# Reading an antibody interface on RsbW, swap by swap

Picture an arginine on a β-strand, its long side chain ending in a flat, positively charged group. It belonged to our target, the serine-protein kinase RsbW from Enterobacteriaceae, and it shared a surface of strands and loops with acidic, basic and greasy neighbours.

Here was the target: MSAVLTLPARLDALGPLADALAQFMAPLPVDDGWRFAFDLAVCEAAANVIRHALEETPARHFTVEFHRDDASAWVKLADDGNAIPDDRLDAARDRAQDDDAALMSEGGRGLMLIYACVDEVDYRAGQINSLTLRKRFTGDVVT

And here was the starting binder, an antibody Fv: VH: QVQLVQSGAEVKKPGASVKVSCKASGYTFTDSFIHWVRQAPGQGLEWMGYINPGKGKTKYNEKFKGKATMTSDTSASTAYMELSSLRSDDTAVYYCARVERYFFGMDYWGQGTTVTVSS VL: DIVMTQSPSTLSASVGDRVTITCKASQSIFLDLAWYQQKPGKAPKLLISDAKIRQSGVPSRFSGSGSGTEFTLTISSLQPDDFATYFCQQTTTDDYTFGQGTKLEIK

Computed backbone of the complex, before any changes:
Amino acid sequence: MSAVLTLPARLDALGPLADALAQFMAPLPVDDGWRFAFDLAVCEAAANVIRHALEETPARHFTVEFHRDDASAWVKLADDGNAIPDDRLDAARDRAQDDDAALMSEGGRGLMLIYACVDEVDYRAGQINSLTLRKRFTGDVVT
Amino acid sequence: QVQLVQSGAEVKKPGASVKVSCKASGYTFTDSFIHWVRQAPGQGLEWMGYINPGKGKTKYNEKFKGKATMTSDTSASTAYMELSSLRSDDTAVYYCARVERYFFGMDYWGQGTTVTVSS
Amino acid sequence: DIVMTQSPSTLSASVGDRVTITCKASQSIFLDLAWYQQKPGKAPKLLISDAKIRQSGVPSRFSGSGSGTEFTLTISSLQPDDFATYFCQQTTTDDYTFGQGTKLEIK
């Protein structure tokens, strides 16, 4: 089941986003730790879109789509703003496994947390940018 | 009730130009992209490019740069594609298709415009 | 350019059959894939977006699966209305490459 939100580029939009995300996650076959991690990642992704891509411009908007299948949930954020630079994405990915907080800026810290909290992060840039976060429902590897 | 209605079939000689129109209705024209896709006889689908009527910006498949020109008239809710210097291998059906802003699927298509280039 | 390769190019099947069509991308496209149905003389119709998301009005017998480089379209019980050509399309880059198509014919 899919749902789509259109949100203004204001940080107070994170409240309505968090409410919609909680409703989406309620029926998922996951524990509260999973829900906390996914909520953190999605809210940090939205904050990045608001601050970086759309520069907190209230007249501009972005969308958030919620999706699931039997094995995972994923969230796609789309905007028509500034793209995330490749070197910033690479730095965030590399530092997600690093305990050293000295490398974090507010935007870079948020991106690093996203990579640490979900299983897959996909980003495409163009006239429309799209960031997709996917987290699998199971945490254990069966051998 | 989203609808895209294209202009009628065209028969042209090599070297001529053609301008295909695509009139949109049932949605806010500037809230979506118009993509152009061609299909040569018995062939598959080939993406040509798009226009964003809200910003007036275009993106072309490299193959069609210099061949195709995409424009729009927001007051008429109409997109246009002009093909120049026509050759026989430009013979195809040309489709317009809508992609909603922030999405990527072509959810509504025009009926197609057949352009035939023959000597 | 991302090359999208469909298989098979032609598929013969009977009403009631379970049918799968495969689409392979030359590099990872994550979930950024659409499926279209085209009947002779008609424009394509969007069936599936983002690899797995069925469009409104599309029968539940159609489903999409896969991620990364390999994707499938499945029709669980073929109906007479399903004999058509099917196309996949990558949507991960601003060049929107289509597969070459799979023609589904009545046996």

That arginine was Arg124. I'll mark binder residues HC for heavy chain or LC for light chain, numbered sequentially along each; unmarked residues belong to the target. Every structure and binding change here was predicted by computation, and none was observed in an experiment.

## 1. HC p.Asn52Asp

Think of HC p.Asn52Asp as a predicted upgrade to binding. The starting design had no reliable placement on the target, and this CDR-H2 swap gave it one. Yet the new aspartate made no consistent target contact, so contacts didn't explain the gain. This variant became the running best.

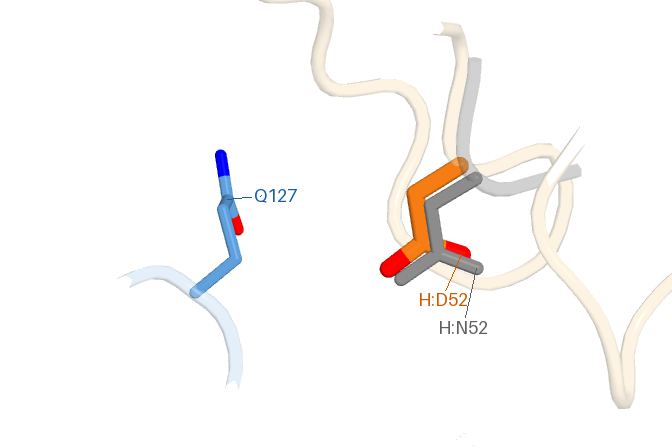
HC p.Asn52Asp is shown with target Gln127, with the old side chain gray, the new one orange and the target blue. The close-ups each come from a single predicted structure, whose polar contacts are dashed; the discussion ignores those that don't recur across predictions.

## 2. HC p.Arg101Tyr

Predicted binding with HC p.Arg101Tyr worsened sharply. The CDR-H3 arginine had only grazed Asp80 and Ile128, but with tyrosine the binder had no convincing pose. Losing a positive charge near Asp80 may have mattered, though such light contact hardly explained so large a drop.

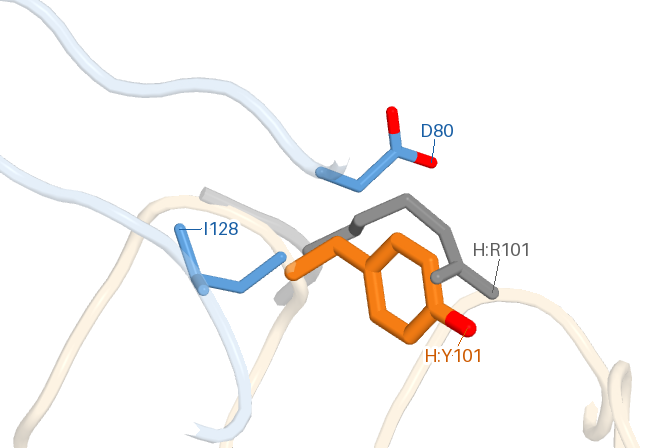
HC p.Arg101Tyr is shown with target Asp80 and Ile128.

## 3. LC p.Asp94Asn

The LC p.Asp94Asn variant's computed binding fell far below the running best. This CDR-L3 aspartate had brushed Gly126 and Gln127; with asparagine, the placement became uncertain. Asparagine keeps roughly the shape and drops the charge, so I'd infer that the charge mattered, perhaps because Arg124 lay nearby.

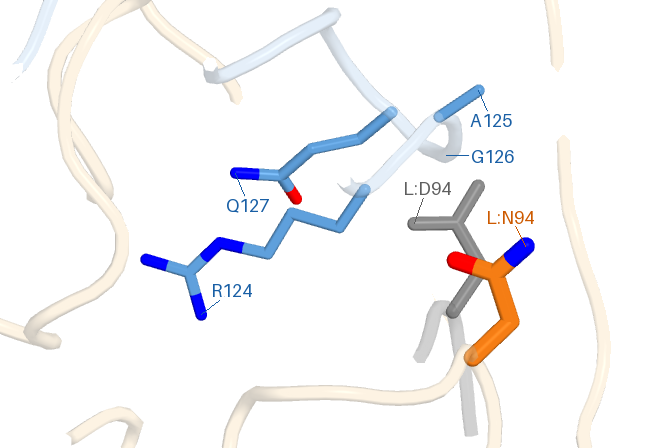
LC p.Asp94Asn is shown with target Arg124, Ala125, Gly126 and Gln127.

## 4. LC p.Thr92Ser

The bottom line on LC p.Thr92Ser was improved predicted binding. Threonine at this CDR-L3 position had scarcely reached Arg124, whereas serine hydrogen-bonded to it through the backbone. Removing a methyl group plausibly let the loop settle against the arginine. The swap joined HC p.Asn52Asp in the running best.

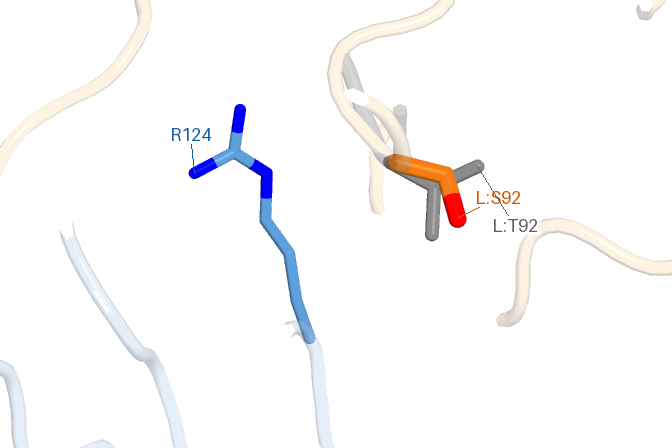
LC p.Thr92Ser is shown with target Arg124.

## 5. HC p.Tyr102Glu + LC p.Tyr96Asp

HC p.Tyr102Glu + LC p.Tyr96Asp gave a binder expected to be far looser than the running best. In CDR-H3, HC Tyr102 had rested against Thr63, Ala78, Asp79, Asp80 and Ile128, and hydrogen-bonded to the His61 backbone. In CDR-L3, LC Tyr96 had hydrogen-bonded to Arg124. With both rings replaced by acids, no dependable pose emerged. Glutamate probably suited the aspartate-lined patch poorly, but either swap could have done the damage.

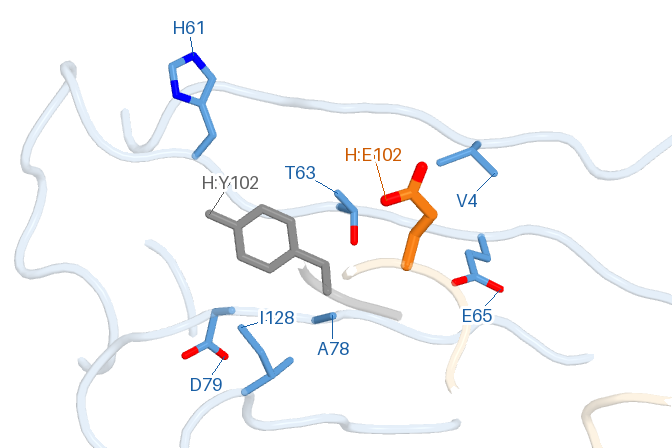
HC p.Tyr102Glu is shown with target residues including His61, Thr63, Ala78, Asp79 and Ile128.

## 6. HC p.Phe104Trp + LC p.Phe30Lys

Think of HC p.Phe104Trp + LC p.Phe30Lys as a major downgrade to modelled binding. HC Phe104, in CDR-H3, had nestled among Lys76, Arg124, Ile128 and Ser130, while LC Phe30, in CDR-L1, had covered Glu120, Asp122 and Thr132. The variant couldn't be placed with confidence. Tryptophan may have been too bulky, or lysine a poor substitute for a flat ring, even beside acids.

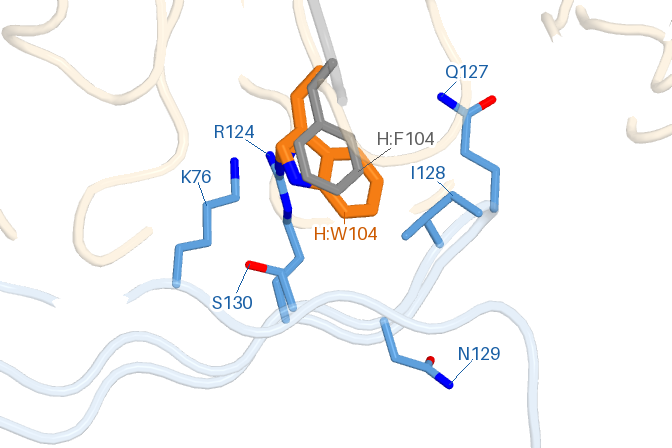
HC p.Phe104Trp is shown with target residues including Lys76, Arg124, Ile128 and Ser130.

## 7. LC p.Thr91Tyr

Computed binding with LC p.Thr91Tyr worsened greatly. This CDR-L3 threonine had offered Arg124 a backbone hydrogen bond, and tyrosine left the pose unresolved. Why should a side chain matter to a backbone bond? It still has to fit, and a large ring may have pushed the loop out of position.

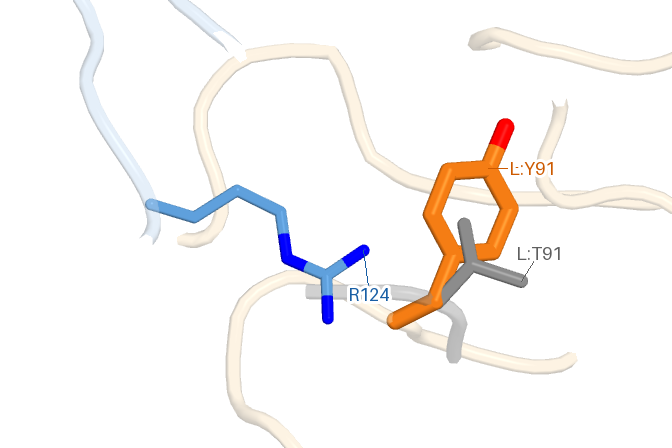
LC p.Thr91Tyr is shown with target Arg124.

## 8. HC p.Phe33Trp

The HC p.Phe33Trp variant's predicted binding badly underperformed the running best. The CDR-H1 phenylalanine had lain against Gln127 and Ile128, but tryptophan yielded no trustworthy arrangement. Being aromatic apparently wasn't enough; the shape of the ring seemed to count against this target loop.

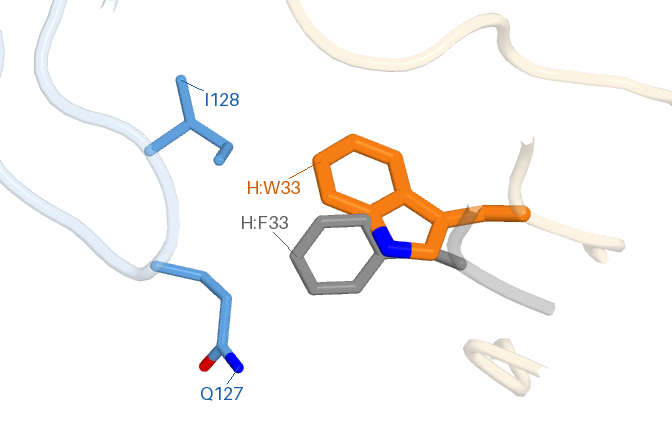
HC p.Phe33Trp is shown with target Gln127 and Ile128.

## 9. HC p.Phe33Val + HC p.Phe104Arg

The bottom line on HC p.Phe33Val + HC p.Phe104Arg was much poorer modelled binding. Both phenylalanines had leaned on Ile128, and without them the binder had no clear placement. Valine may have been too short to reach, while arginine would have brought positive charge toward Lys76 and Arg124. The pairing couldn't separate those effects.

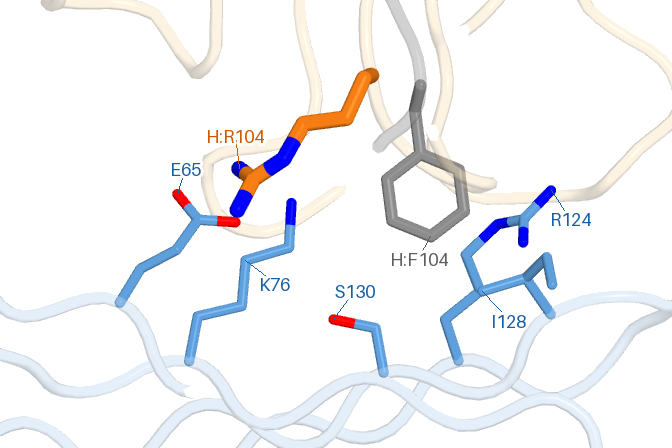
HC p.Phe104Arg, laid onto the earlier design's pose, is shown with target Glu65, Lys76, Arg124, Ile128 and Ser130.

## 10. HC p.Arg101Tyr

HC p.Arg101Tyr, now in a design carrying LC Ser92, gave a binder predicted to be far looser than the running best. Again, arginine's glancing contact with Asp80 and Ile128 gave way to an uncertain pose, and the contacts offered little explanation.

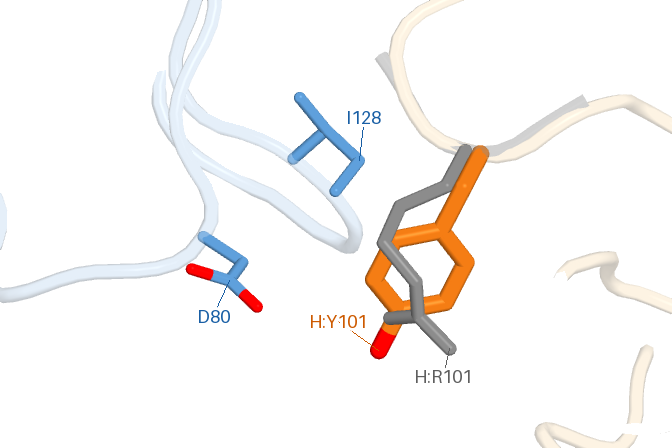
HC p.Arg101Tyr is shown beside target Asp80 and Ile128.

## 11. HC p.Lys57Val + HC p.Tyr102Phe

Think of HC p.Lys57Val + HC p.Tyr102Phe as an upgrade to computed binding. In CDR-H2, valine sat against Gln127, as lysine had. HC Phe102 gave up the hydrogen bond to His61 but kept the ring's packing partners, suggesting that the ring mattered more than the hydroxyl. Elsewhere, LC Lys52 gained contact with Trp74. Neither swap could take the credit alone, and both entered the running best.

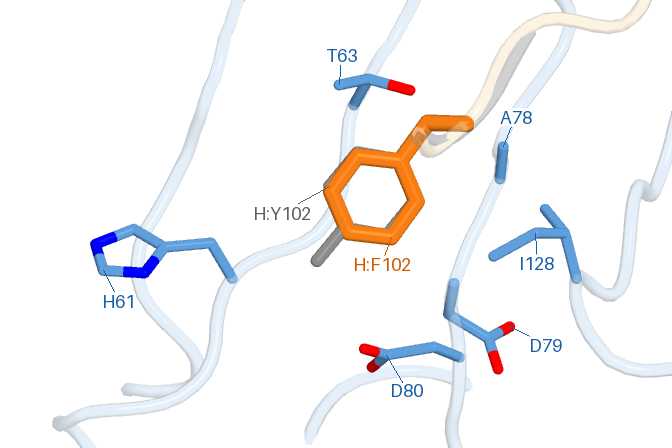
HC p.Tyr102Phe is shown with target His61, Thr63, Ala78, Asp79, Asp80 and Ile128.

## 12. HC p.Arg101Tyr

On this updated background, predicted binding with HC p.Arg101Tyr worsened. Tyrosine pressed against Asp80 and Ile128, which arginine had only skimmed. But HC Lys55 lost its packing on Asp80 and its hydrogen bond to that residue's backbone. The local gain seemed to cost more next door, and the swap was dropped.

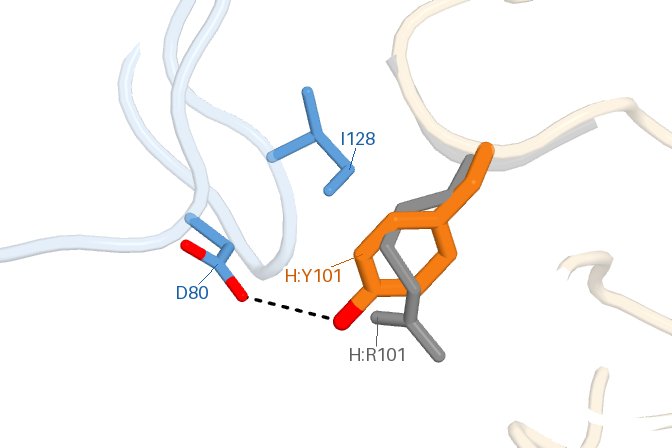
HC p.Arg101Tyr is shown alongside target Asp80 and Ile128.

## 13. HC p.Val57Thr + HC p.Phe104Glu

The HC p.Val57Thr + HC p.Phe104Glu variant's modelled binding trailed the running best by a wide margin. Threonine hydrogen-bonded to Gln127, glutamate formed a salt bridge with Arg124, and HC Arg101 settled against Ile128.

So what was lost? The phenylalanine's packing went, as did the backbone hydrogen bond from LC Thr93 to Arg124. LC Asp94 also lost its salt bridge with Arg124 and its hydrogen bond to the Gln127 backbone. My reading is that glutamate competed with CDR-L3 for the arginine, although the swap wasn't tested alone.

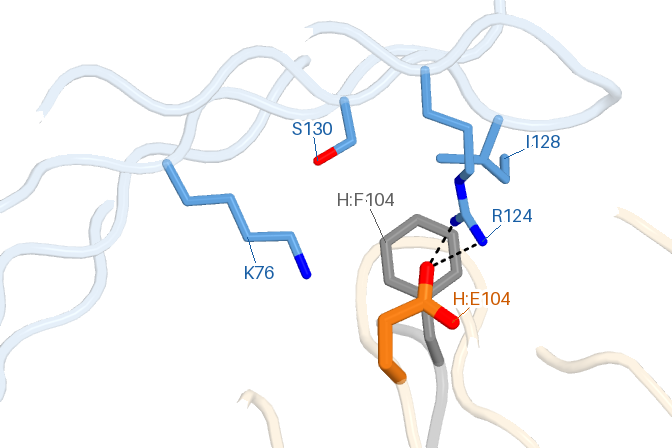
HC p.Phe104Glu is shown with target Lys76, Arg124, Ile128 and Ser130.

## 14. HC p.Phe33Leu + LC p.Ile53Ser

The bottom line on HC p.Phe33Leu + LC p.Ile53Ser was much weaker predicted binding. Leucine lost the ring's contact with Ile128 and only brushed Gln127. In CDR-L2, serine hardly reached His67, where isoleucine had packed. Thinner packing at either site, or both, probably explained the drop.

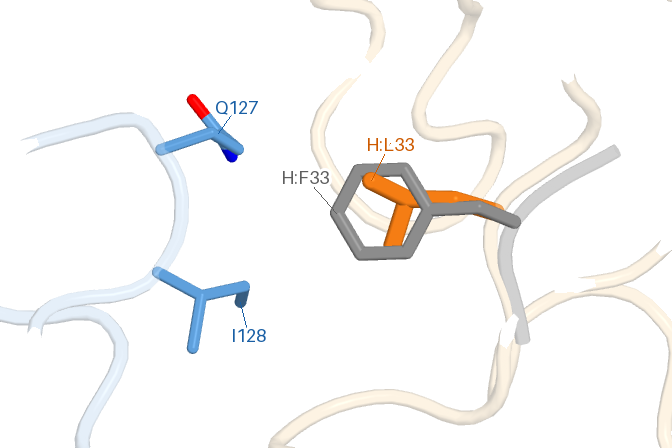
HC p.Phe33Leu is shown with target Gln127 and Ile128.

## 15. HC p.Arg101Tyr + LC p.Asp32Asn

HC p.Arg101Tyr + LC p.Asp32Asn gave a binder expected to be about on par with the running best. In CDR-L1, asparagine replaced a close approach between negative charges with a hydrogen bond to Asp122. Meanwhile, tyrosine merely grazed Asp80, HC Lys55 lost its packing there, and LC Ser92 lost its backbone bond to Arg124. Gains and losses may have cancelled, and neither swap was kept.

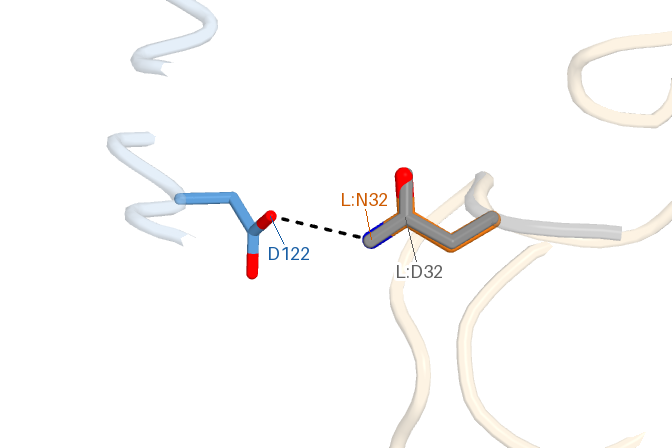
LC p.Asp32Asn is shown with target Asp122.

## What this target asked of a binder

The overall best was variant 11, carrying HC p.Asn52Asp + HC p.Lys57Val + HC p.Tyr102Phe + LC p.Thr92Ser. Its interface was confidently modelled, and its predicted binding was far better than the starting design's.

Here was its sequence: VH: QVQLVQSGAEVKKPGASVKVSCKASGYTFTDSFIHWVRQAPGQGLEWMGYIDPGKGVTKYNEKFKGKATMTSDTSASTAYMELSSLRSDDTAVYYCARVERFFFGMDYWGQGTTVTVSS VL: DIVMTQSPSTLSASVGDRVTITCKASQSIFLDLAWYQQKPGKAPKLLISDAKIRQSGVPSRFSGSGSGTEFTLTISSLQPDDFATYFCQQTSTDDYTFGQGTKLEIK

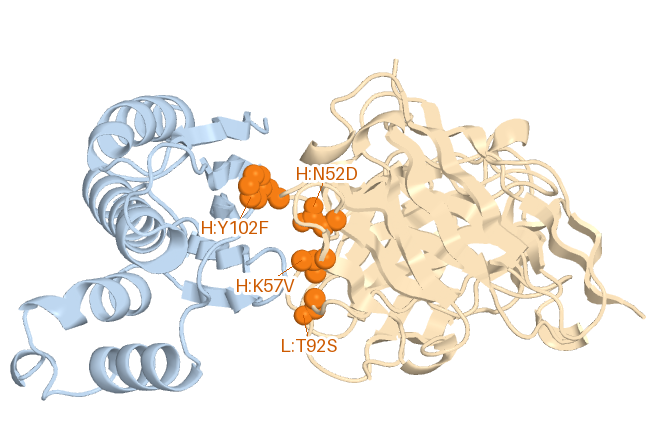
The whole final complex is shown with the target pale blue, the binder pale orange and side chains that differ from the start as orange spheres.

Let's return to Arg124. The predictions favored cradling it in CDR-L3, with backbone hydrogen bonds from LC Thr91, Ser92 and Thr93, a salt bridge from LC Asp94 and a hydrogen bond from LC Tyr96. Small side chains suited LC positions 91 and 92, and an acid suited LC position 94.

Around Ile128, they favored phenylalanine at HC positions 33, 102 and 104, though much of that evidence came from paired swaps. Salt bridges from HC Lys55 to Asp80, LC Asp50 to Lys76 and LC Lys52 to Asp69 rounded out the modelled interface, and aspartate was preferred at HC position 52 for reasons the contacts left open.

What did the predictions discourage? Resizing or charging those rings, crowding CDR-L3, and introducing tyrosine alone at HC position 101. Above all, they favored keeping the existing hold on Arg124, Ile128 and Asp80 over gaining a new contact at its expense.